The target is the head decoration protein of a Neisseriales bacterium.

Target sequence: MEVKMPNVFKDEYQNYDNLLTEATVKYTTGTETLQKGNKLKRGAVLGYISGTDKVTLVNKGATDTSKSVYCILATDIDATDKDMVVPVYYSGGFNTRNLTFGGNDTYKDHKLSARLVSIFFNSIPRG

Starting nanobody, numbered sequentially along the chain: QVQLVESGGGLVQPGGSLRLSCVASGFTYSLYIMNWFRQAPGKEREFVAGVQGFYDEIYYADSVKGRFTVSRDDAKNTVYLQMNSLKPEDTGVYYCKRRERGSSESLWGQGTQVTVSS

Predicted complex (target, then binder):
Amino acid sequence: MEVKMPNVFKDEYQNYDNLLTEATVKYTTGTETLQKGNKLKRGAVLGYISGTDKVTLVNKGATDTSKSVYCILATDIDATDKDMVVPVYYSGGFNTRNLTFGGNDTYKDHKLSARLVSIFFNSIPRG
Amino acid sequence: QVQLVESGGGLVQPGGSLRLSCVASGFTYSLYIMNWFRQAPGKEREFVAGVQGFYDEIYYADSVKGRFTVSRDDAKNTVYLQMNSLKPEDTGVYYCKRRERGSSESLWGQGTQVTVSS
């Protein structure tokens, strides 16, 4: 039985593109308000902005709280013109090949801090 | 039973100092986002300072950087806002706010009045 949510469908959380990896921690999900000006793909790594309670693409160079990992975007979304409520992951293991970051950041810039919020960046090794 | 209680507000002259406290009960605040907001009469509530507990990271609004300091006492489940070099524009009701990662709901305290006046 699917649980239907506004703007979020069950298949948004499936592993159709190998974003998800085997994890020792449960994938937990929810919704966040993505700040206007973001056009992002599933697997975008998001930071949280204190004061507005919105999320935006994480960038280690930010001067606000969005410099640190908060959640992972679960769908492609175009919030260029307005804030958008979007499905996100708060925990689990994620394939580094499917993650995107702001600025010149890579998963290595965020790997250790993400573990503090139960987000694990995993590379799937060859066989 | 879960609540935030602010205290430490008062009347102070420009250039003075105050220390606000936000005591949390019914939960362990160190795993939450804890923010201070303020609201002046006739204005919208604005972010002042806060801490992301998971990262132990503290952030300040530009208007208070260098004058205000956030600190925590985990044993007392308390977040502090040390306010130095106070200005009349710092006048307002100061609120403590808890945000749980993964929840759209926030918990607010009742506020404590800060008045900076000659």
């Amino acid at each position: 039985m699917e649980v239907k949510m506004p703007n979020v469908f069950k298949d948004e959380y499936q592993n159709y593109d190998n974003l998800l990896t085997e994890a020792t921690v449960k994938y937990t999900t929810g919704t966040e308000t993505l700040q206007k000006g973001n056009k992002l793909k599933r697997g975008a790594v998001l930071g949280y902005i204190s004061g507005t309670d919105k999320v935006t693409l994480v960038n280690k160079g930010a001067t606000d709280t969005s410099k640190s990992v908060y959640c992972i975007l679960a769908t492609d979304i175009d919030a260029t013109d307005k804030d958008m409520v979007v499905p996100v992951y708060y925990s689990g293991g994620f394939n580094t090949r499917n993650l995107t970051f702001g600025g010149n950041d890579t998963y290595k810039d965020h790997k250790l801090s993400a573990r503090l919020v139960s987000i694990f960046f995993n590379s799937i090794p060859r066989g | 039973q879960v609540q935030l209680v602010e205290s430490g507000g008062g009347l102070v002259q420009p250039g003075g100092s105050l220390r606000l406290s936000c005591v949390a009960s019914g939960f362990t605040y160190s795993l939450y986002i804890m923010n201070w907001f303020r609201q002046a009469p006739g204005k919208e509530r604005e972010f002042v300072a806060g801490v992301q507990g998971f990262y132990d990271e503290i952030y300040y609004a530009d208007s208070v950087k260098g004058r205000f300091t956030v600190s925590r006492d985990d044993a007392k489940n308390t977040v502090y806002l040390q306010m130095n070099s106070l200005k009349p524009e710092d006048t307002g009701v100061y609120y403590c706010k808890r945000r749980e990662r993964g929840s759209s709901e926030s918990l607010w305290g009742q506020g404590t009045q800060v008045t900076v006046s000659s």

All structures and outcomes here are computed, and none is confirmed by experiment.

## Mutant 1: Gly102→Asp

The binder's Gly102, in CDR3, grazes target Tyr70 and Tyr90. The predicted binding outlook for Asp is strongly negative, and the starting design stays. No reliable complex emerges, perhaps because a charged side chain fits poorly beside these rings.

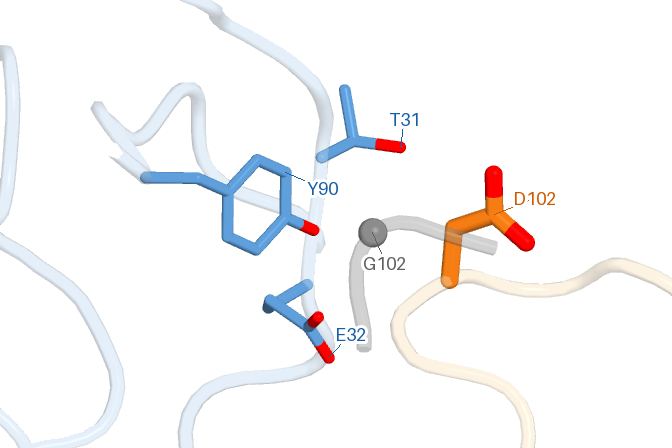
Gly102→Asp overlaid on the earlier pose near target Thr31, Glu32 and Tyr90, with the old residue gray, the new orange and the target blue. Throughout, dashed lines are the polar contacts of just the one model drawn; some don't hold up in repeat predictions, and the text doesn't count them.

## Mutant 2: Tyr29→Ser + Gln52→Leu + Arg101→Tyr

In the binder, Tyr29 (CDR1) has no steady contact, and Gln52 (CDR2) packs against target Thr65 and hydrogen-bonds to its backbone. Arg101 (CDR3) lies against target Tyr70, Tyr90 and Val117, bonding to their backbones.

Predicted binding goes up, and all three mutations carry forward. Ser29 remains free, Leu52 trades the hydrogen bond for packing on target Tyr48, and Tyr101 keeps the arginine's contacts. Binder Glu57 gains a salt bridge to target Lys67. Better nonpolar packing may explain the gain, but no single mutation can be credited.

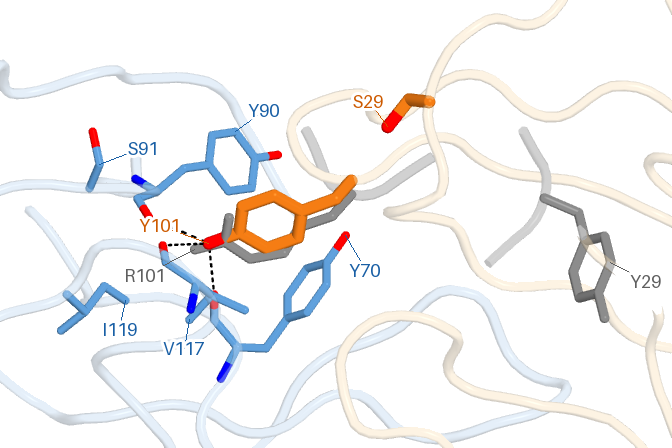
Arg101→Tyr and Tyr29→Ser, with target Tyr70, Tyr90 and Val117.

## Mutant 3: Ser29→Leu + Tyr55→Lys + Ser104→Thr

The binder's Ser29 is free, and Ser104 (CDR3) brushes target Thr31 and Tyr90. Tyr55 (CDR2) nestles among target Ser68, Val69, Ser113 and Leu116, hydrogen-bonding to the Val69 and Ser113 backbones.

Carrying these mutations, the modelled complex appears far less stable than the best design so far. Its geometry is uncertain, but losing the well-connected Tyr55 is the likeliest cause.

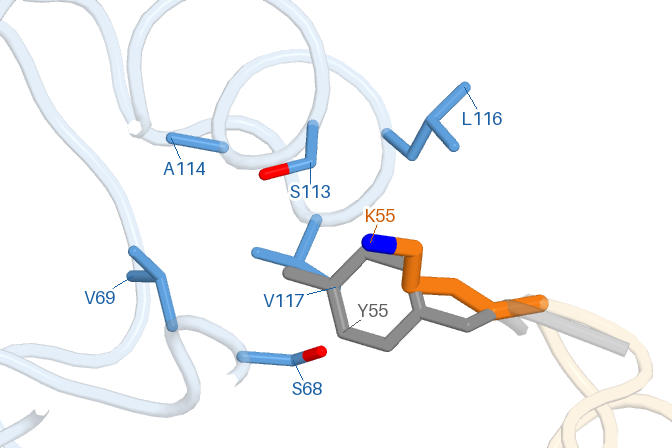
Tyr55→Lys overlaid on the earlier pose, with target Val69, Ser113 and Leu116.

## Mutant 4: Leu52→Tyr + Tyr55→Phe + Ser104→Tyr

The binder's Leu52 rests on target Tyr48 and Thr65, Tyr55 bonds to the target backbone, and Ser104 makes only glancing contact. The model estimates that these mutations greatly diminish binding, and it finds no dependable pose. Phe lacks the tyrosine's hydrogen-bonding hydroxyl, though either new ring could also crowd the interface.

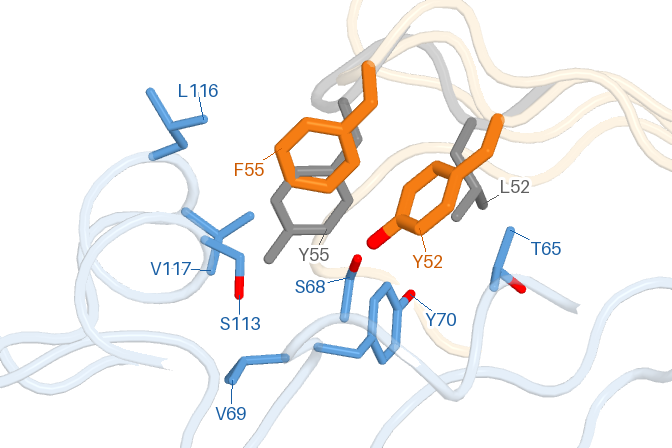
Tyr55→Phe and Leu52→Tyr, with target Thr65, Val69 and Ser113.

## Mutant 5: Ile33→Trp + Phe54→Tyr + Gly102→Arg

All three binder residues meet target Tyr70: Ile33 (CDR1) also packs on target Tyr48, Phe54 (CDR2) on Val117, and Gly102 skims Tyr90. The mutant is predicted to bind much less readily and cannot be placed with confidence. Every replacement is larger, so crowding is plausible.

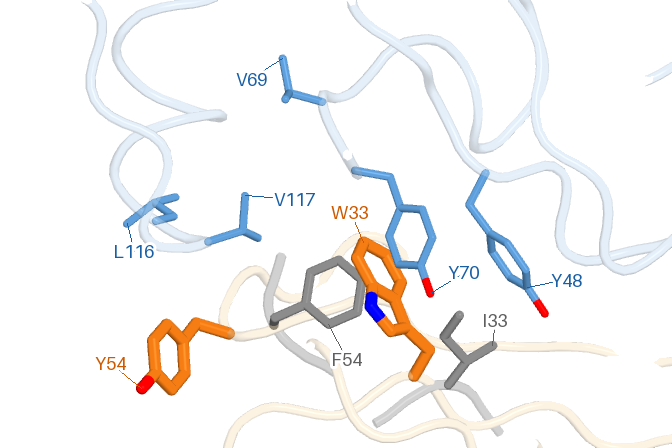
Ile33→Trp and Phe54→Tyr, with target Tyr48, Tyr70 and Val117.

## Mutant 6: Leu52→Tyr + Glu100→Asp

The binder's Leu52 contacts target Tyr48 and Thr65, while Glu100 (CDR3) just reaches target Tyr70. This pair is predicted to impair binding.

Asp100 behaves like the glutamate, but Tyr52 loses target Tyr48. Nearby, binder Phe54 leaves target Tyr70, and binder Tyr55 loses its packing on target Ser68 and its bond to Val69. The larger ring probably displaces CDR2.

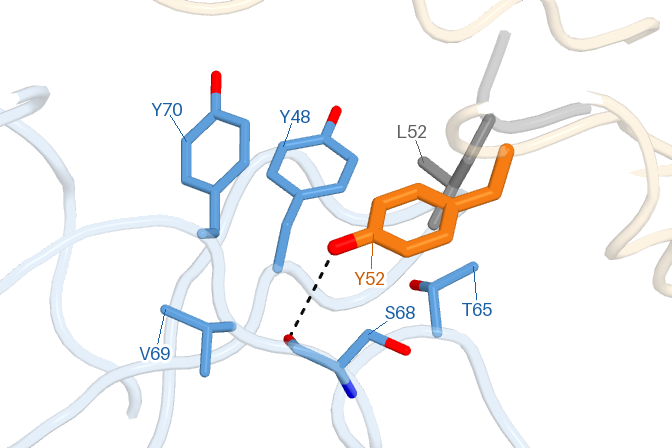
Leu52→Tyr, with target Tyr48, Thr65 and Tyr70.

## Mutant 7: Gly102→Ile

The binder's Gly102 sits at the edge of target Tyr70 and Tyr90. The computed binding outlook for Ile is negative. It retains only a faint contact with Tyr90. Since both Asp and Ile fare worse, this position probably needs glycine's small size or backbone freedom.

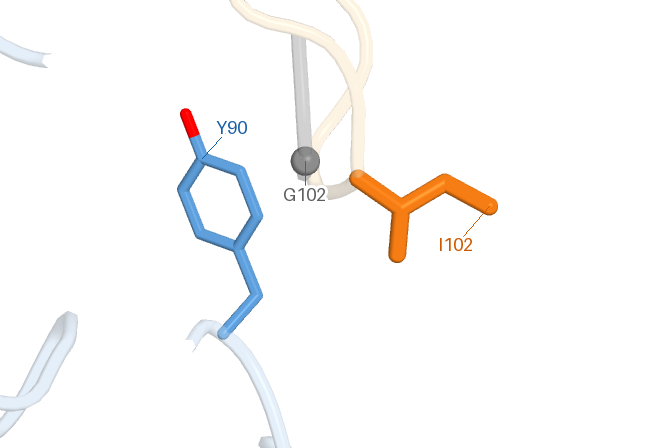
Gly102→Ile, with target Tyr90.

## Mutant 8: Leu31→Lys + Met34→Leu

Neither of these CDR1 residues touches the target consistently. Predicted binding rises, and the mutant becomes the best design so far.

Lys31 lightly reaches target Leu116 and Ser118, Leu34 makes no steady contact, and binder Tyr55 stops packing on target Val69. Lysine may suit the exposed rim better than leucine, but the contacts explain little.

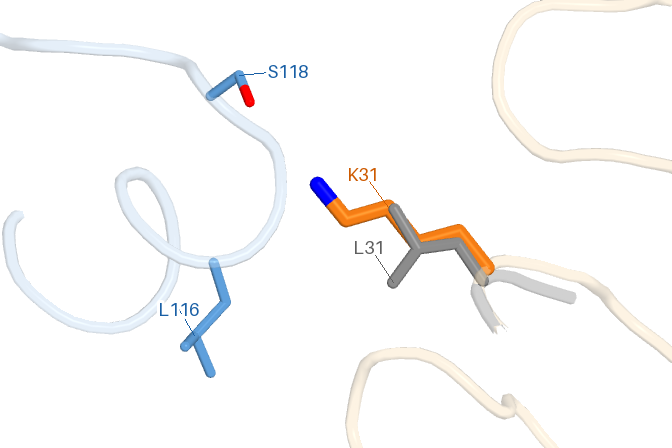
Leu31→Lys, with target Leu116 and Ser118.

## Mutant 9: Ile33→Leu + Tyr55→His + Tyr101→Glu

The binder's Ile33 packs on target Tyr48 and Tyr70, while Tyr55 and Tyr101 each combine packing with bonds to the target backbone. With these mutations, the modelled complex appears much less stable and has no trustworthy pose. His may be too short to replace tyrosine, and Glu would put a negative charge near backbone carbonyls.

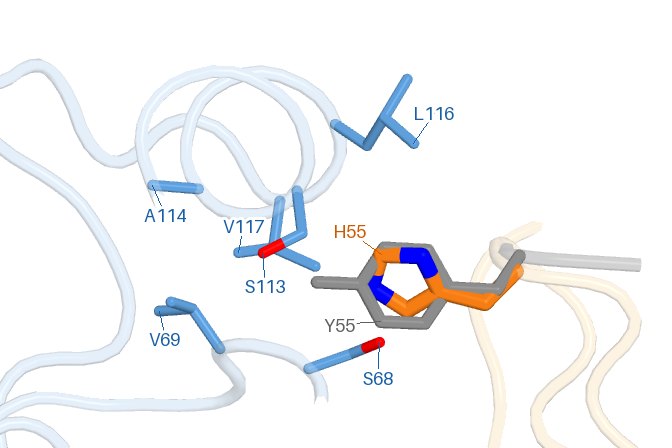
Tyr55→His, with target Val69, Ser113 and Leu116.

## Mutant 10: Leu52→Pro + Arg99→Leu

The binder's Leu52 leans on target Tyr48 and Thr65. Arg99 (CDR3) forms a salt bridge with target Glu32 and a hydrogen bond with Tyr70. The model estimates a large loss of binding and leaves the pose unresolved. Leu can make neither polar interaction, and Pro may distort CDR2.

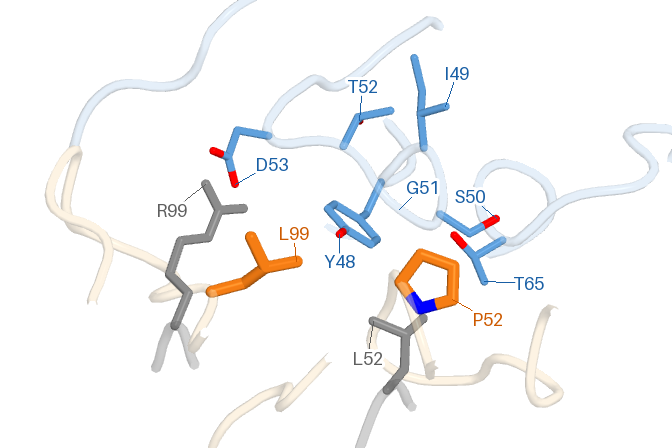
Arg99→Leu and Leu52→Pro overlaid on the earlier pose, with target Tyr48, Asp53 and Thr65.

## Mutant 11: Ser106→Ala

The binder's Ser106, in CDR3, brushes target Asp53. With Ala, the nanobody is predicted to bind about as before, so Ser stays. The faint contact disappears, suggesting that the hydroxyl contributes little.

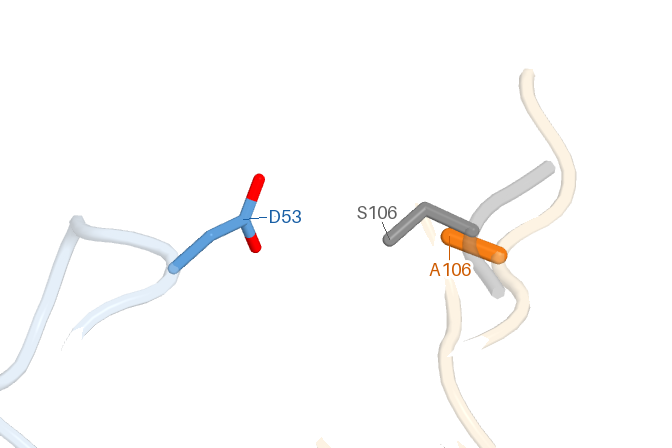
Ser106→Ala, with target Asp53.

## Mutant 12: Tyr55→Leu + Ser104→Thr

The binder's Tyr55 packs on target Ser68, Ser113 and Leu116 and bonds to the Val69 and Ser113 backbones. Ser104 grazes target Thr31 and Tyr90. The pair is predicted to impair binding severely.

Leu55 keeps only target Leu116, and Thr104 only skims Thr31. New links from binder Glu57 to target Ser68 and binder Arg99 to target Asp53 do not compensate. Nonpolar packing alone seems insufficient at position 55.

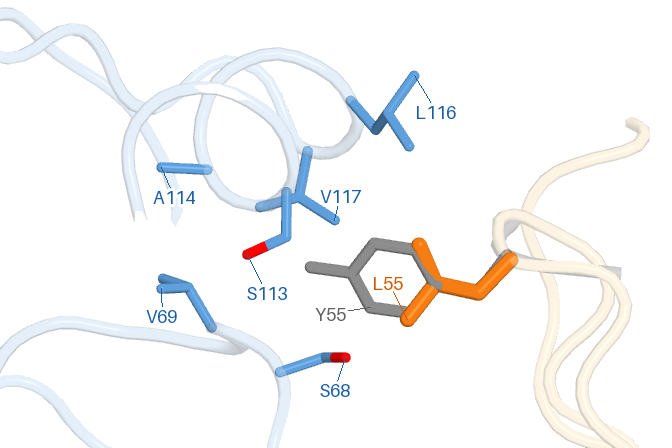
Tyr55→Leu, with target Ser68, Val69, Ser113 and Leu116.

## Mutant 13: Asn35→Gly + Arg99→Tyr

The binder's Asn35 (CDR1) hydrogen-bonds to target Tyr48, and Arg99 engages target Glu32 and Tyr70. The predicted binding outlook is very poor, with no credible complex. Gly removes a hydrogen-bonding side chain and Tyr removes a charge, and either loss could be responsible.

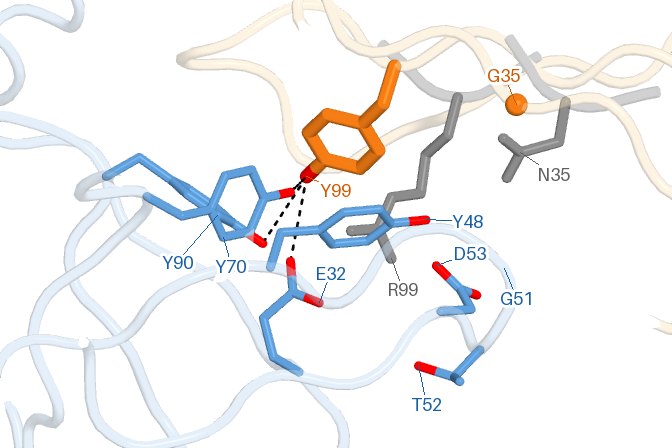
Arg99→Tyr and Asn35→Gly, with target Glu32, Tyr48 and Tyr70.

## Mutant 14: Tyr59→Asn + Ser104→Leu

The binder's Tyr59 (CDR2) lies against target Ser50 and Thr65, and Ser104 is peripheral, near target Thr31 and Tyr90. Predicted binding goes down.

Asn59 contacts target Asp64 instead, and Leu104 brushes Thr31. Binder Phe37, Phe47 and Tyr55 gain packing, but binder Asn35, Arg99 and Tyr101 lose hydrogen bonds. The nanobody appears to shift, possibly because the ring at 59 no longer supports it.

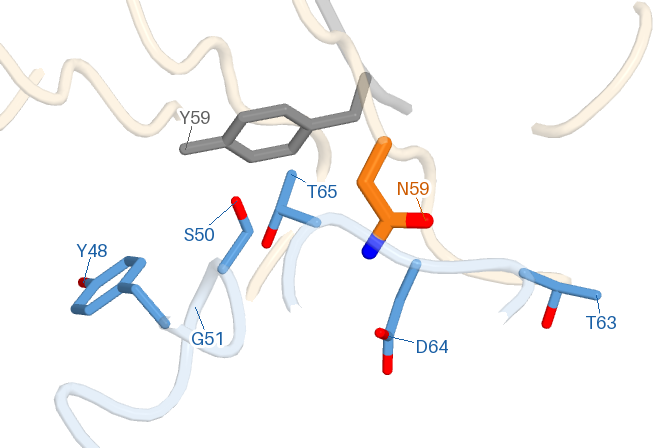
Tyr59→Asn, with target Ser50, Asp64 and Thr65.

## Mutant 15: Tyr59→Arg + Arg99→Tyr

The binder's Tyr59 covers target Ser50 and Thr65, while Arg99 pairs with target Glu32. Carrying this exchange, the modelled complex appears far less stable, and its arrangement is uncertain. Every mutant lacking Arg99 has fared similarly, which implicates the salt bridge, although each carries a second mutation.

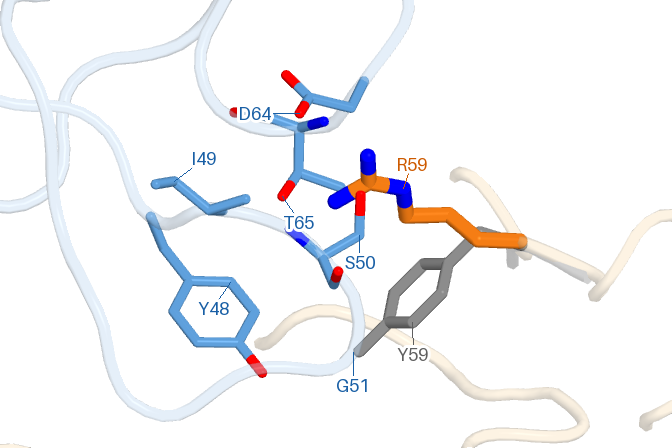
Tyr59→Arg overlaid on the earlier pose, with target Ser50, Asp64 and Thr65.

## Mutant 16: Glu57→Thr

The binder's Glu57 (CDR2) packs on target Thr65 and forms a salt bridge with Lys67. The model estimates essentially unchanged binding, and Glu stays.

Thr57 only grazes Thr65, while binder Tyr55 gains packing on target Val117. The salt bridge may be worth little because water competes for it, or the new packing may offset its loss.

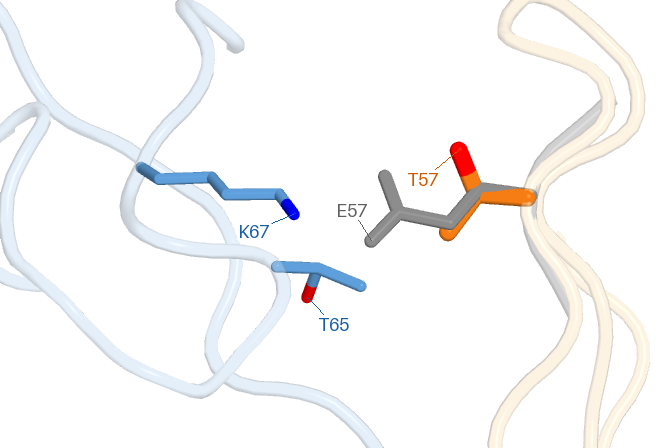
Glu57→Thr, with target Thr65 and Lys67.

## Mutant 17: Gly53→Thr

The binder's Gly53, in CDR2, has no steady target contact. With Thr, the nanobody is predicted to bind much more readily, and the mutation is kept.

The contacts do not explain this: Thr53 also stays clear of the target, and binder Tyr101 loses its bond to the target's Val117 backbone. Threonine may stiffen the loop that presents Leu52, Phe54 and Tyr55.

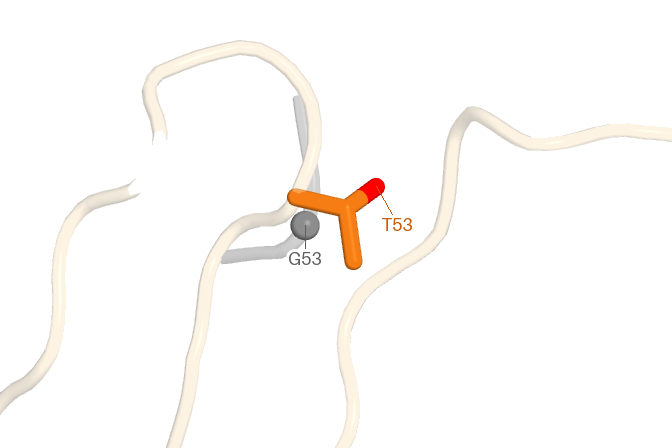
Gly53→Thr, with no target residue near enough to draw.

## What the predictions favor

Mutant 17 is the best design overall, with a confidently modelled interface and far better predicted binding than the start. It carries Tyr29→Ser + Leu31→Lys + Met34→Leu + Gln52→Leu + Gly53→Thr + Arg101→Tyr.

Final sequence: QVQLVESGGGLVQPGGSLRLSCVASGFTSSKYILNWFRQAPGKEREFVAGVLTFYDEIYYADSVKGRFTVSRDDAKNTVYLQMNSLKPEDTGVYYCKRREYGSSESLWGQGTQVTVSS

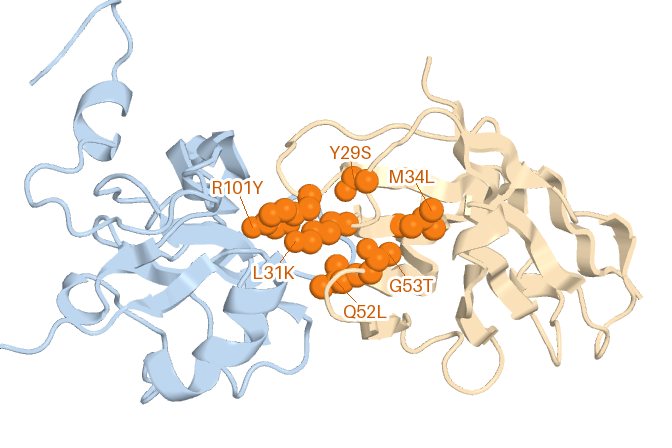
The final complex, with the target pale blue, the binder pale orange and the mutated side chains as orange spheres.

The predictions favor tyrosines at binder positions 55 and 101, which both pack and hydrogen-bond to the target backbone: Tyr55 at target Val69 and Ser113, and Tyr101 at target Tyr70 and Tyr90. Between them, nonpolar binder residues Ile33, Leu52 and Phe54 cover target Tyr48, Thr65, Tyr70 and Val117, and binder Tyr59 rests on target Ser50 and Thr65.

Around this core, binder Arg99 and Lys97 supply positive charge to target Glu32 and Asp53. Binder Asn35 bonds to target Tyr48, and binder Lys31 to the target's Leu116 backbone. Thr is favored over Gly at binder position 53, while positions 57 and 106 tolerate the smaller residues tried.

The changes to avoid are adding a side chain at binder position 102, replacing Tyr55 or Arg99, and putting a ring or proline at 52. Only the first is tested in isolation, so the others remain inferences from combined mutations.